Interviewer: The target is invasion protein IalB from Hyphomicrobiales, possibly one domain of it: MGKYRRIIHPFENWTLICDENLKTRRKVCNISQSFTDEAGTQVFSWSLAANVDGKPFMILRAPAAVGAGSKISLKLAGMEHDVDIDVKACDTLVCIGYQPVGPMLRQQIVKETTARVSYSVNSDQIISIDAPFKGLAAALSAIK

The starting design is a 70-residue minibinder: QPAKEYEAYFGLDSEEEEDIEKYERLFLRYMEEAEKTGDEDLLIKAFLILEQLQRRLDRAFFNSASYRRR

Modelled complex:
């Protein structure tokens, strides 16, 4: 039987999606938040793979035009300096970076702050998005 | 207050099923190896495989009979 069960659970700002392989009972859950421009093109997305054993990572996606070797900057509430995340790989659709979910990010999640996400395109154009953490803690709790 | 969740079932043809199960195995293997070795290249491979897995699951989900337009 090649069948999957998808659970879609919208929270404030974040969506939990779990896909379960009904043959193996293996389940993969992701909690994500995405932003689009006026044309419907994704300008930023990030997600947390919520039921993977080991260290949790936030995976960030910027448009492919950002290019490998560039940075995605996070301005976080209560922090003196921005967190610079290196773009590690790009395909034709997106460039990806990642950030371990350590004490810094856990504090933002618990306090329900808003991150300002920034990156450059075409060397002179800076794109900024306000990405709220509100809702992520509730989504995480729903998996357990 | 939790939002109302939705549940749906979707099927795969044999080729899609084989591809998705391959990506699941590779993702878990690369994540495990990256954790054991600290090798960032393996971690990045795992994240790229996860992207492909999610895109294929989304495609299969949206192509299911419950979402078809015809």

How does it sit?

Designer: Its strand pairs with the target's strand from Y4 to I8. Its first helix lies near target N21 and R26, and its second covers target F57, I59 and Y98. Structures and binding effects here are computed, not measured, and may be mistaken.

Interviewer: E40->R, I44->M and L50->D: good idea or bad idea for binding?

Designer: Bad idea; predicted binding drops. In the second helix, R40 loses the salt bridge to target K88 and hydrogen bond to Y98, a plausible cost. M44 keeps the old packing, and D50 makes no lasting contact.

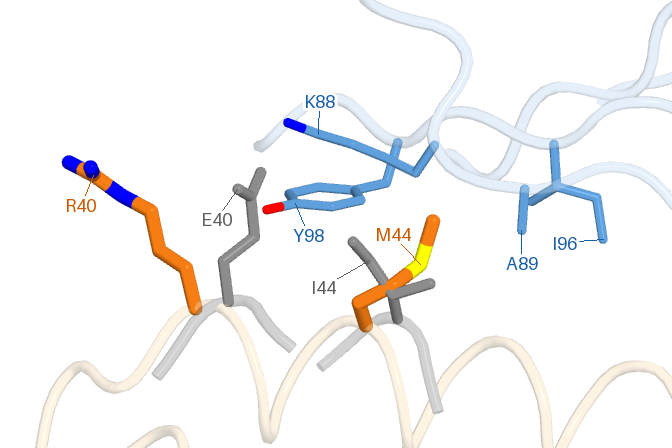
I44->M and E40->R near target K88 and Y98, with old side chains gray, new ones orange and target residues blue. Only one of the repeated predictions is pictured each time, with dashes for its possible hydrogen bonds; the text counts only contacts that most of the models share.

Interviewer: Is the variant with A8->I, F10->Y and E35->S worse than the starting design?

Designer: No, they're predicted to be comparable. Both strand positions keep their backbone pairing, and Y10's hydroxyl reaches target D19 without evident benefit. Position 35 was only grazing the target.

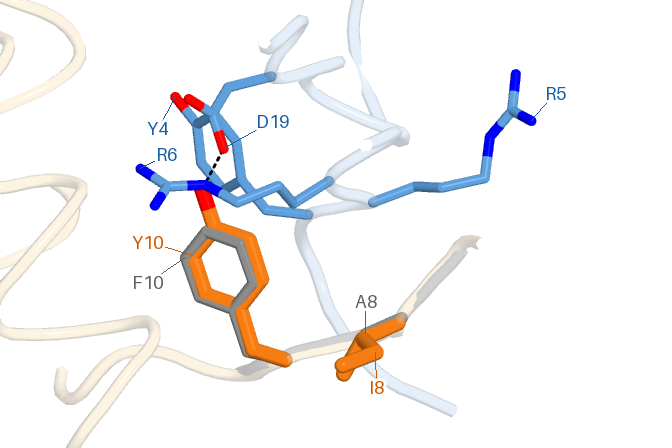
F10->Y and A8->I with target Y4, R6 and D19.

Interviewer: Do E15->K, E24->R and E51->T strengthen or weaken the complex?

Designer: They strengthen it in the prediction, making this the best design so far and the base for subsequent variants. In the first helix, position 15 stays off the target, while R24 trades a salt bridge with target R26 for packing against R26 and V28, despite the like charge. T51 replaces a salt bridge to target R61 with a hydrogen bond. These contacts don't readily explain the gain.

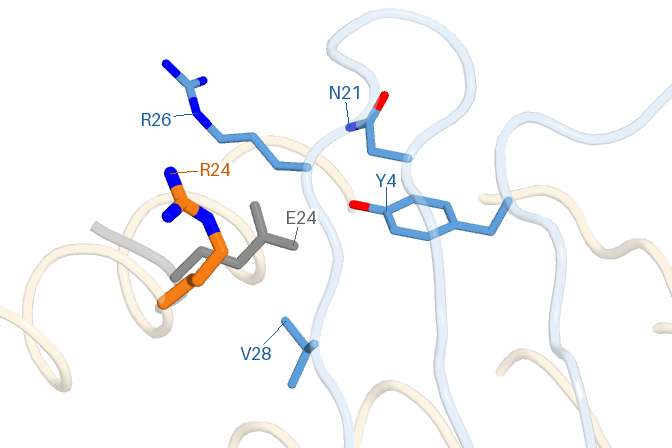
E24->R with target R26 and V28.

Interviewer: In which direction do Y6->A, L48->P and Q54->E push binding?

Designer: Sharply downward, as modelled. A6 stops packing against target I8, and E54 leaves target N30 for R61. P48 loses target A89 and I96, and since proline also distorts helices, I suspect it most.

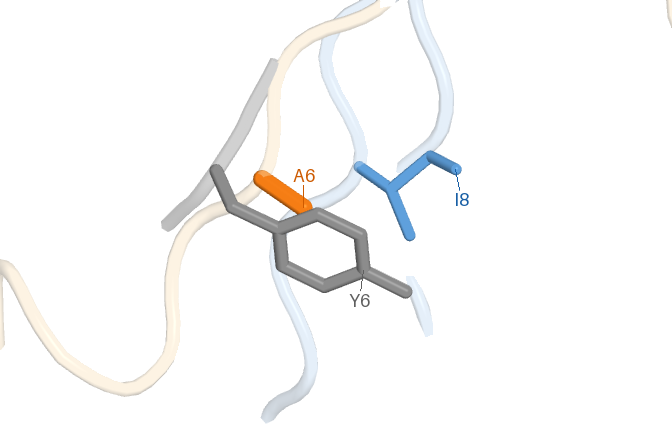
Y6->A beside target I8.

Interviewer: Do A3->P, F27->Y and Q52->L disrupt association?

Designer: No, predicted association is unaffected. P3, in the opening loop, picks up target F11, Y27 meets target V52, and L52 loses a faint contact with target D91. All three positions were only lightly engaged.

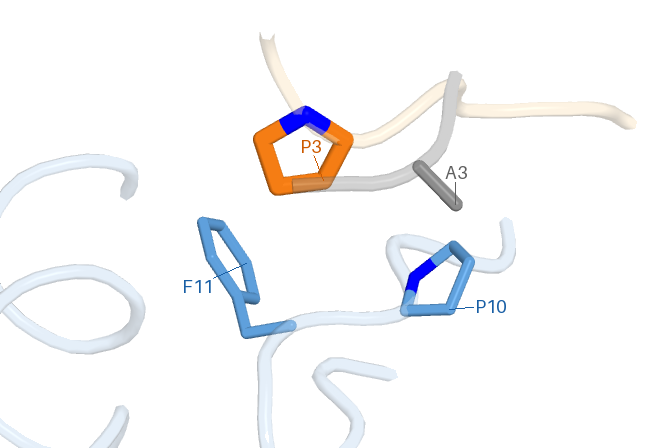
A3->P near target P10 and F11.

Interviewer: How would M31->V, E32->H and T51->Y change engagement?

Designer: They should weaken it, by the prediction. In the first helix, the shorter V31 reaches target V52 but loses A50, N51 and F57; H32 makes no stable contact. Bulky Y51 gains target V94 but drops the hydrogen bond to R61. Either loss could matter.

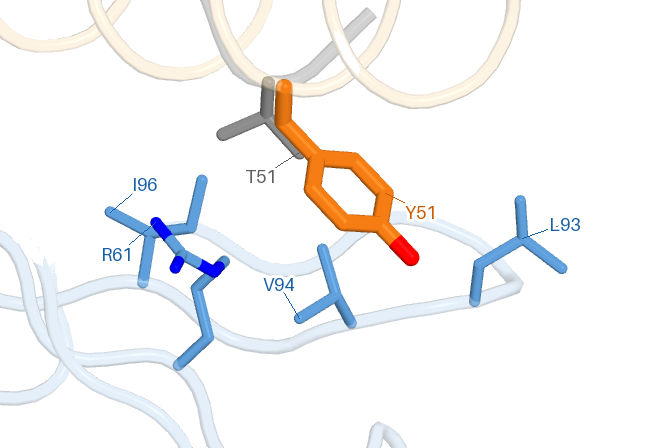
T51->Y with target R61 and V94.

Interviewer: A8->D, F47->V and D58->Q: good idea or bad?

Designer: Bad; predicted affinity falls steeply. D8 keeps its backbone pairing. In the second helix, V47 still touches target F57, I59 and Y98 but loses A49, probably underfilling this hydrophobic patch. Neutral Q58 has only a hydrogen bond to target R6 in place of a salt bridge.

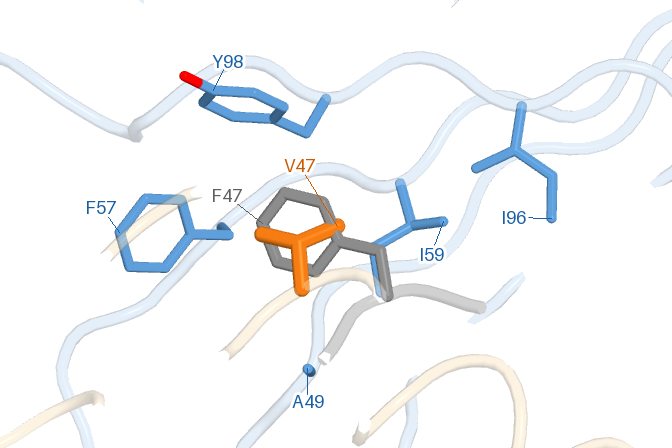
F47->V among target A49, F57, I59 and Y98.

Interviewer: Is the variant with E21->L, F47->D and F61->Y worse than the best design so far?

Designer: Yes, predicted to be far worse, with no reliable placement on the target. Leucine cannot make E21's hydrogen bonds to target Y4 and N21, and F61 had rested against target R6 and I8. The likeliest culprit is D47, a charge aimed at a hydrophobic patch.

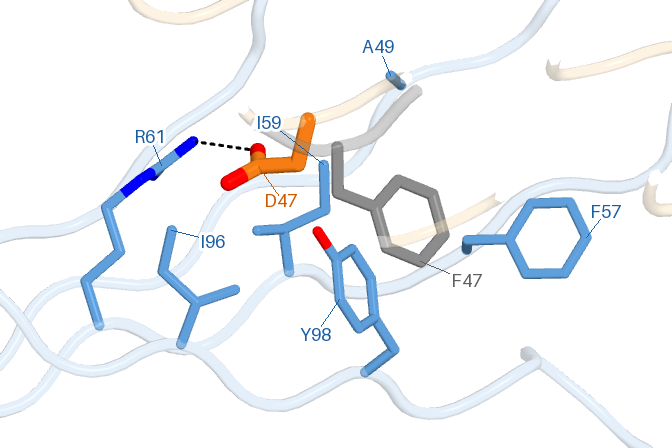
F47->D with target F57, I59 and Y98.

Interviewer: Do F10->Y, L48->M and R68->Q strengthen or weaken the complex?

Designer: Neither, computationally. Y10 again hydrogen-bonds to target D19, and M48 keeps target A89 and I96 while adding D91. Position 68 stays clear of the interface. Extra contacts need not pay off.

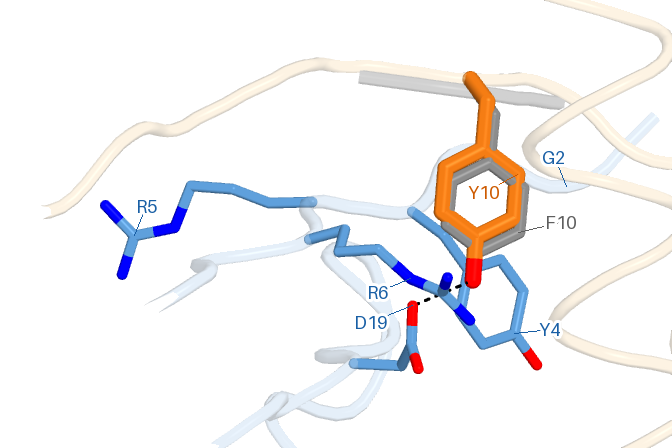
F10->Y with target Y4, R6 and D19.

Interviewer: Which way do Y9->D, L12->A and S14->P push binding?

Designer: Nowhere; the prediction stays put. On the strand, D9 exchanges target R5 and L22 for K3. A12, in the following loop, lets go of target Y4, and position 14 remains out of contact. The lost packing seems dispensable.

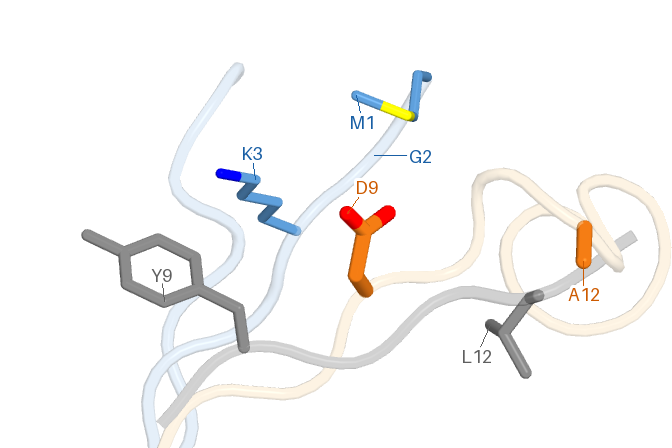
Y9->D and L12->A near target M1, G2 and K3, with the old binder laid onto the new pose.

Interviewer: Do R24->N, F47->Y and Q54->R disrupt association?

Designer: Yes, severely, in the model. N24 loses target V28. Y47 loses target A49 and brings a hydroxyl to the hydrophobic patch. R54 forms a salt bridge with target D19 but sits near positively charged R6. Any of these could contribute.

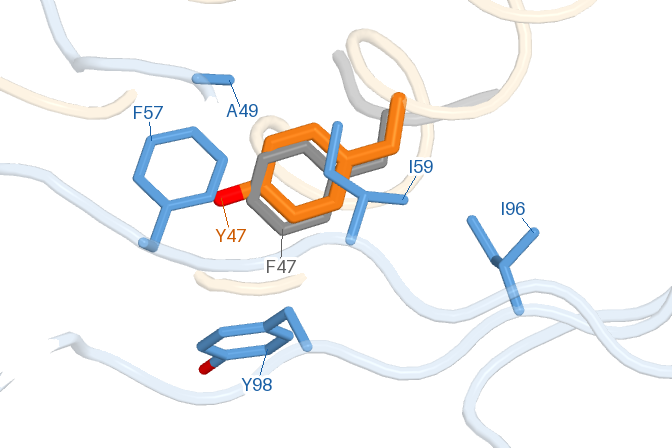
F47->Y among target A49, F57, I59 and Y98.

Interviewer: How would L43->A, L57->V and D58->V change engagement?

Designer: The predicted weakening is drastic, leaving no trustworthy pose. All three lie in the second helix: L43 covered target F57 and Y98, L57 met target Y4, D19 and V28, and D58 paired with target R6. Shrinking both leucines and removing the charge probably strips too much support.

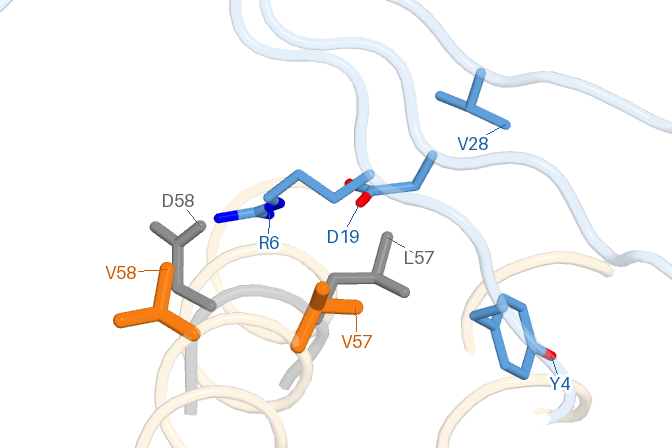
L57->V and D58->V with target Y4, R6, D19 and V28.

Interviewer: Y9->D, F10->W and F47->L: good idea or bad?

Designer: Bad; computed binding drops. D9 only brushes target K3, W10 loses target D19, and the strand pairing shifts. L47 keeps target I59 and Y98 but loses A49 and F57. Since D9 was tolerated earlier, I suspect the other two.

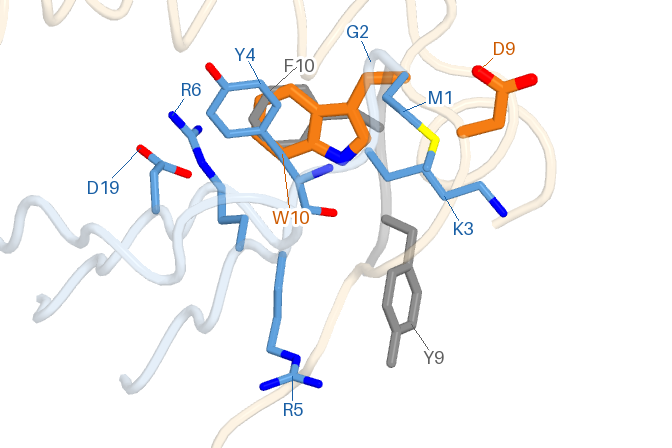
F10->W and Y9->D with target K3, Y4, R6 and D19.

Interviewer: Is the variant with A3->N, Y6->I and R55->M worse than the best design so far?

Designer: No, their predictions are comparable. N3 touches target P10, and I6 keeps its backbone bond to target I8 without the ring's packing. In the second helix, M55 gives up the salt bridge to target D91, which appears optional.

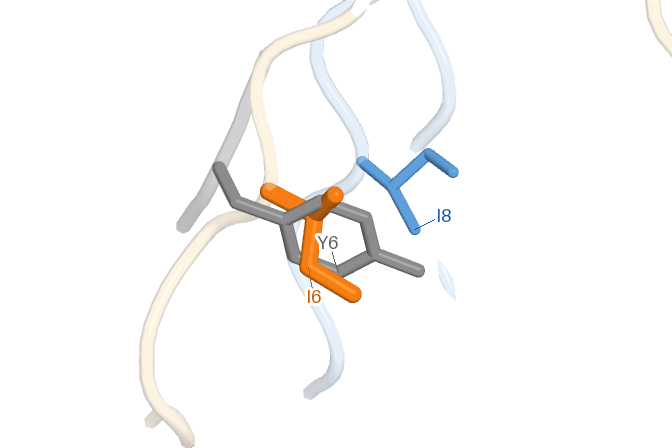
Y6->I beside target I8.

Interviewer: Do L12->V, E21->M and L28->E strengthen or weaken the complex?

Designer: Neither, as modelled. V12 keeps target Y4 and adds a backbone bond to G2. M21 sheds its hydrogen bonds to target Y4 and N21, and position 28 stays marginal. Those first-helix bonds look expendable, unless the loop compensates.

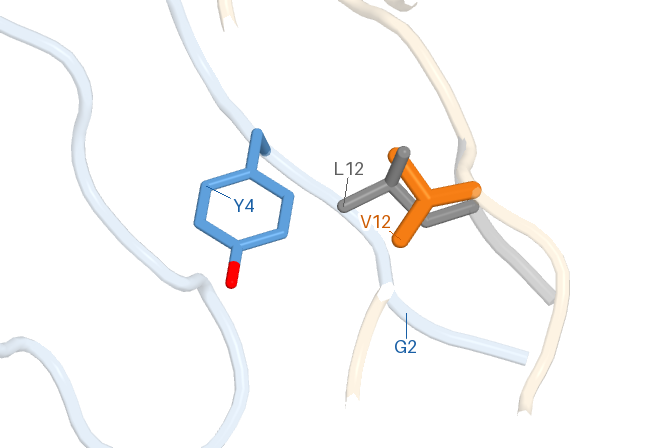
L12->V with target G2 and Y4.

Interviewer: In which direction do Y6->W, L28->Y and I44->T push binding?

Designer: Predicted binding stays level. W6 preserves the contacts with target I8, and Y28 gains target N51 and V52. The smaller T44 keeps target K88 but loses Y98, so gains and losses may cancel.

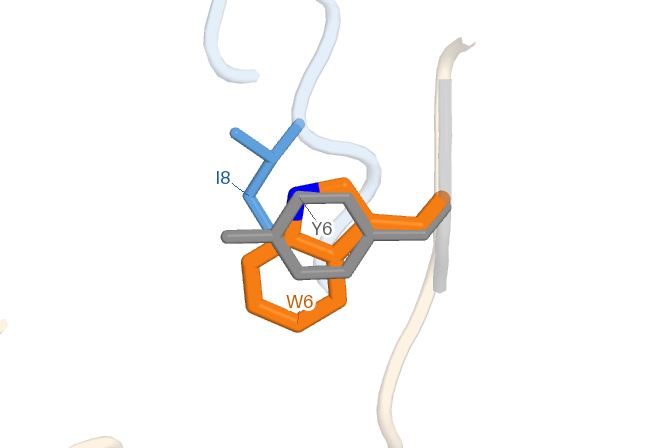
Y6->W beside target I8.

Interviewer: Do E5->W, E40->I and R55->K disrupt association?

Designer: Yes, the predicted disruption is large. W5, in the opening loop, loses its hydrogen bond to target H9, and K55 lets go of target D91 and L93. I40 forfeits the bonds to target K88 and Y98. Losing R55 was tolerated before, whereas losing E40 again accompanies a decline.

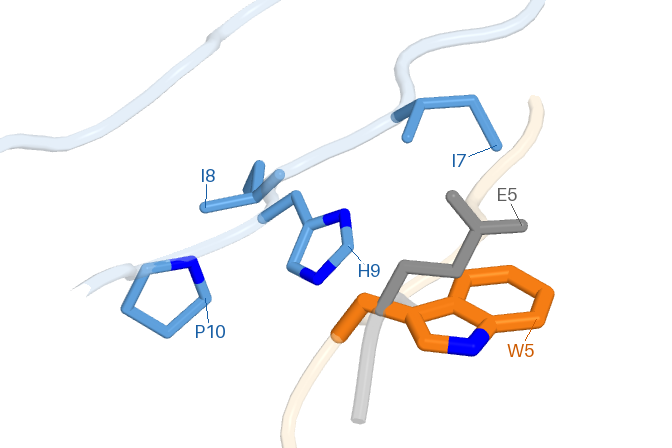
E5->W near target H9.

Interviewer: How would A3->G, A8->E and E35->I change engagement?

Designer: They leave predicted engagement unchanged. G3 stays peripheral, and I35 drops a hydrogen bond to target K55's backbone. E8 still pairs with target R6 through its backbone, which suggests the side chain matters little.

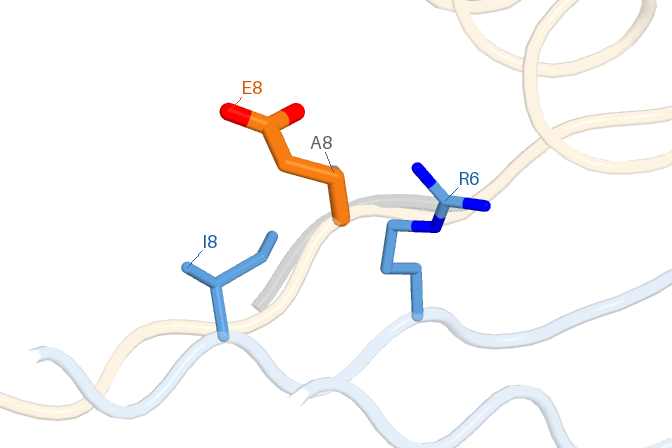
A8->E with target R6 and I8.

Interviewer: A8->I, L12->A and L48->M: good idea or bad?

Designer: Good idea; predicted affinity rises, and these carry forward. Binder I8 keeps its backbone pairing, A12 loosens its hold on target Y4, and M48 adds target D91 to A89 and I96. Binder I20 also settles against target Y4. Each substitution appeared earlier in a variant that held level, so none earns the credit alone.

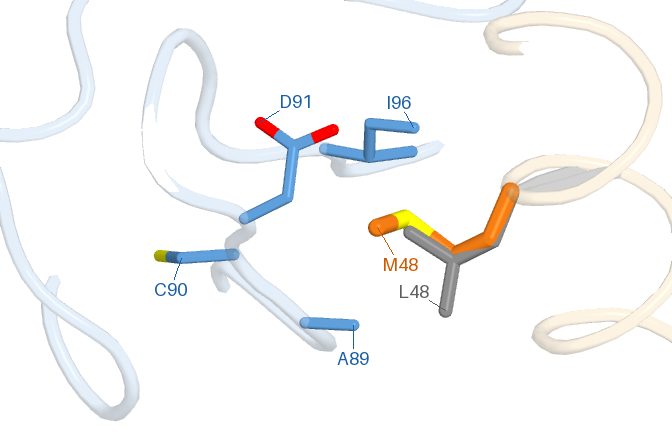
L48->M with target A89, D91 and I96.

Interviewer: Which design comes out best overall?

Designer: That one, predicted to bind better than the start, with a confidently modelled interface. It carries A8->I, L12->A, E15->K, E24->R, L48->M and E51->T: QPAKEYEIYFGADSKEEEDIEKYRRLFLRYMEEAEKTGDEDLLIKAFMILTQLQRRLDRAFFNSASYRRR

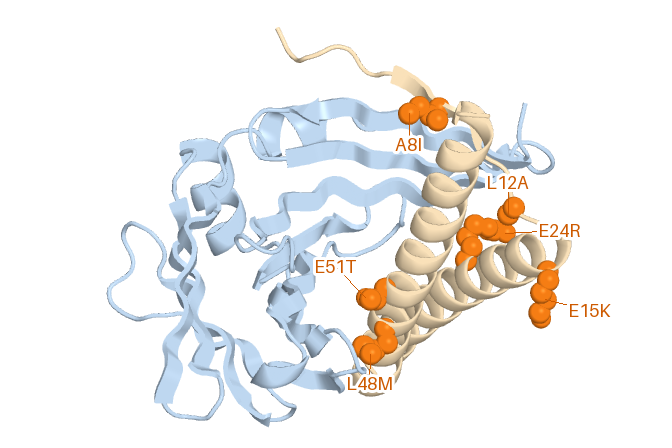
The final complex, with the target pale blue, the binder pale orange and side chains that differ from the start as orange spheres.

Interviewer: What does this target want from a binder?

Designer: The predictions favor a strand paired along target Y4 to I8, with phenylalanine or tyrosine at binder position 10 and freedom at position 8. They favor a hydrophobic helix face: F47 and L43 against target F57 and Y98, methionine or leucine at 48 against target A89 and I96, and L57 against target Y4. Binder M31 adds packing, and a small polar residue at 51 suits target R61. Acidic side chains at binder positions 40 and 58 complement target K88 and R6.

The predictions argue against replacing F47, removing either acid, shrinking the interface leucines at 43 and 57, or putting proline at 48. Because the substitutions came in groups, these preferences remain inferences.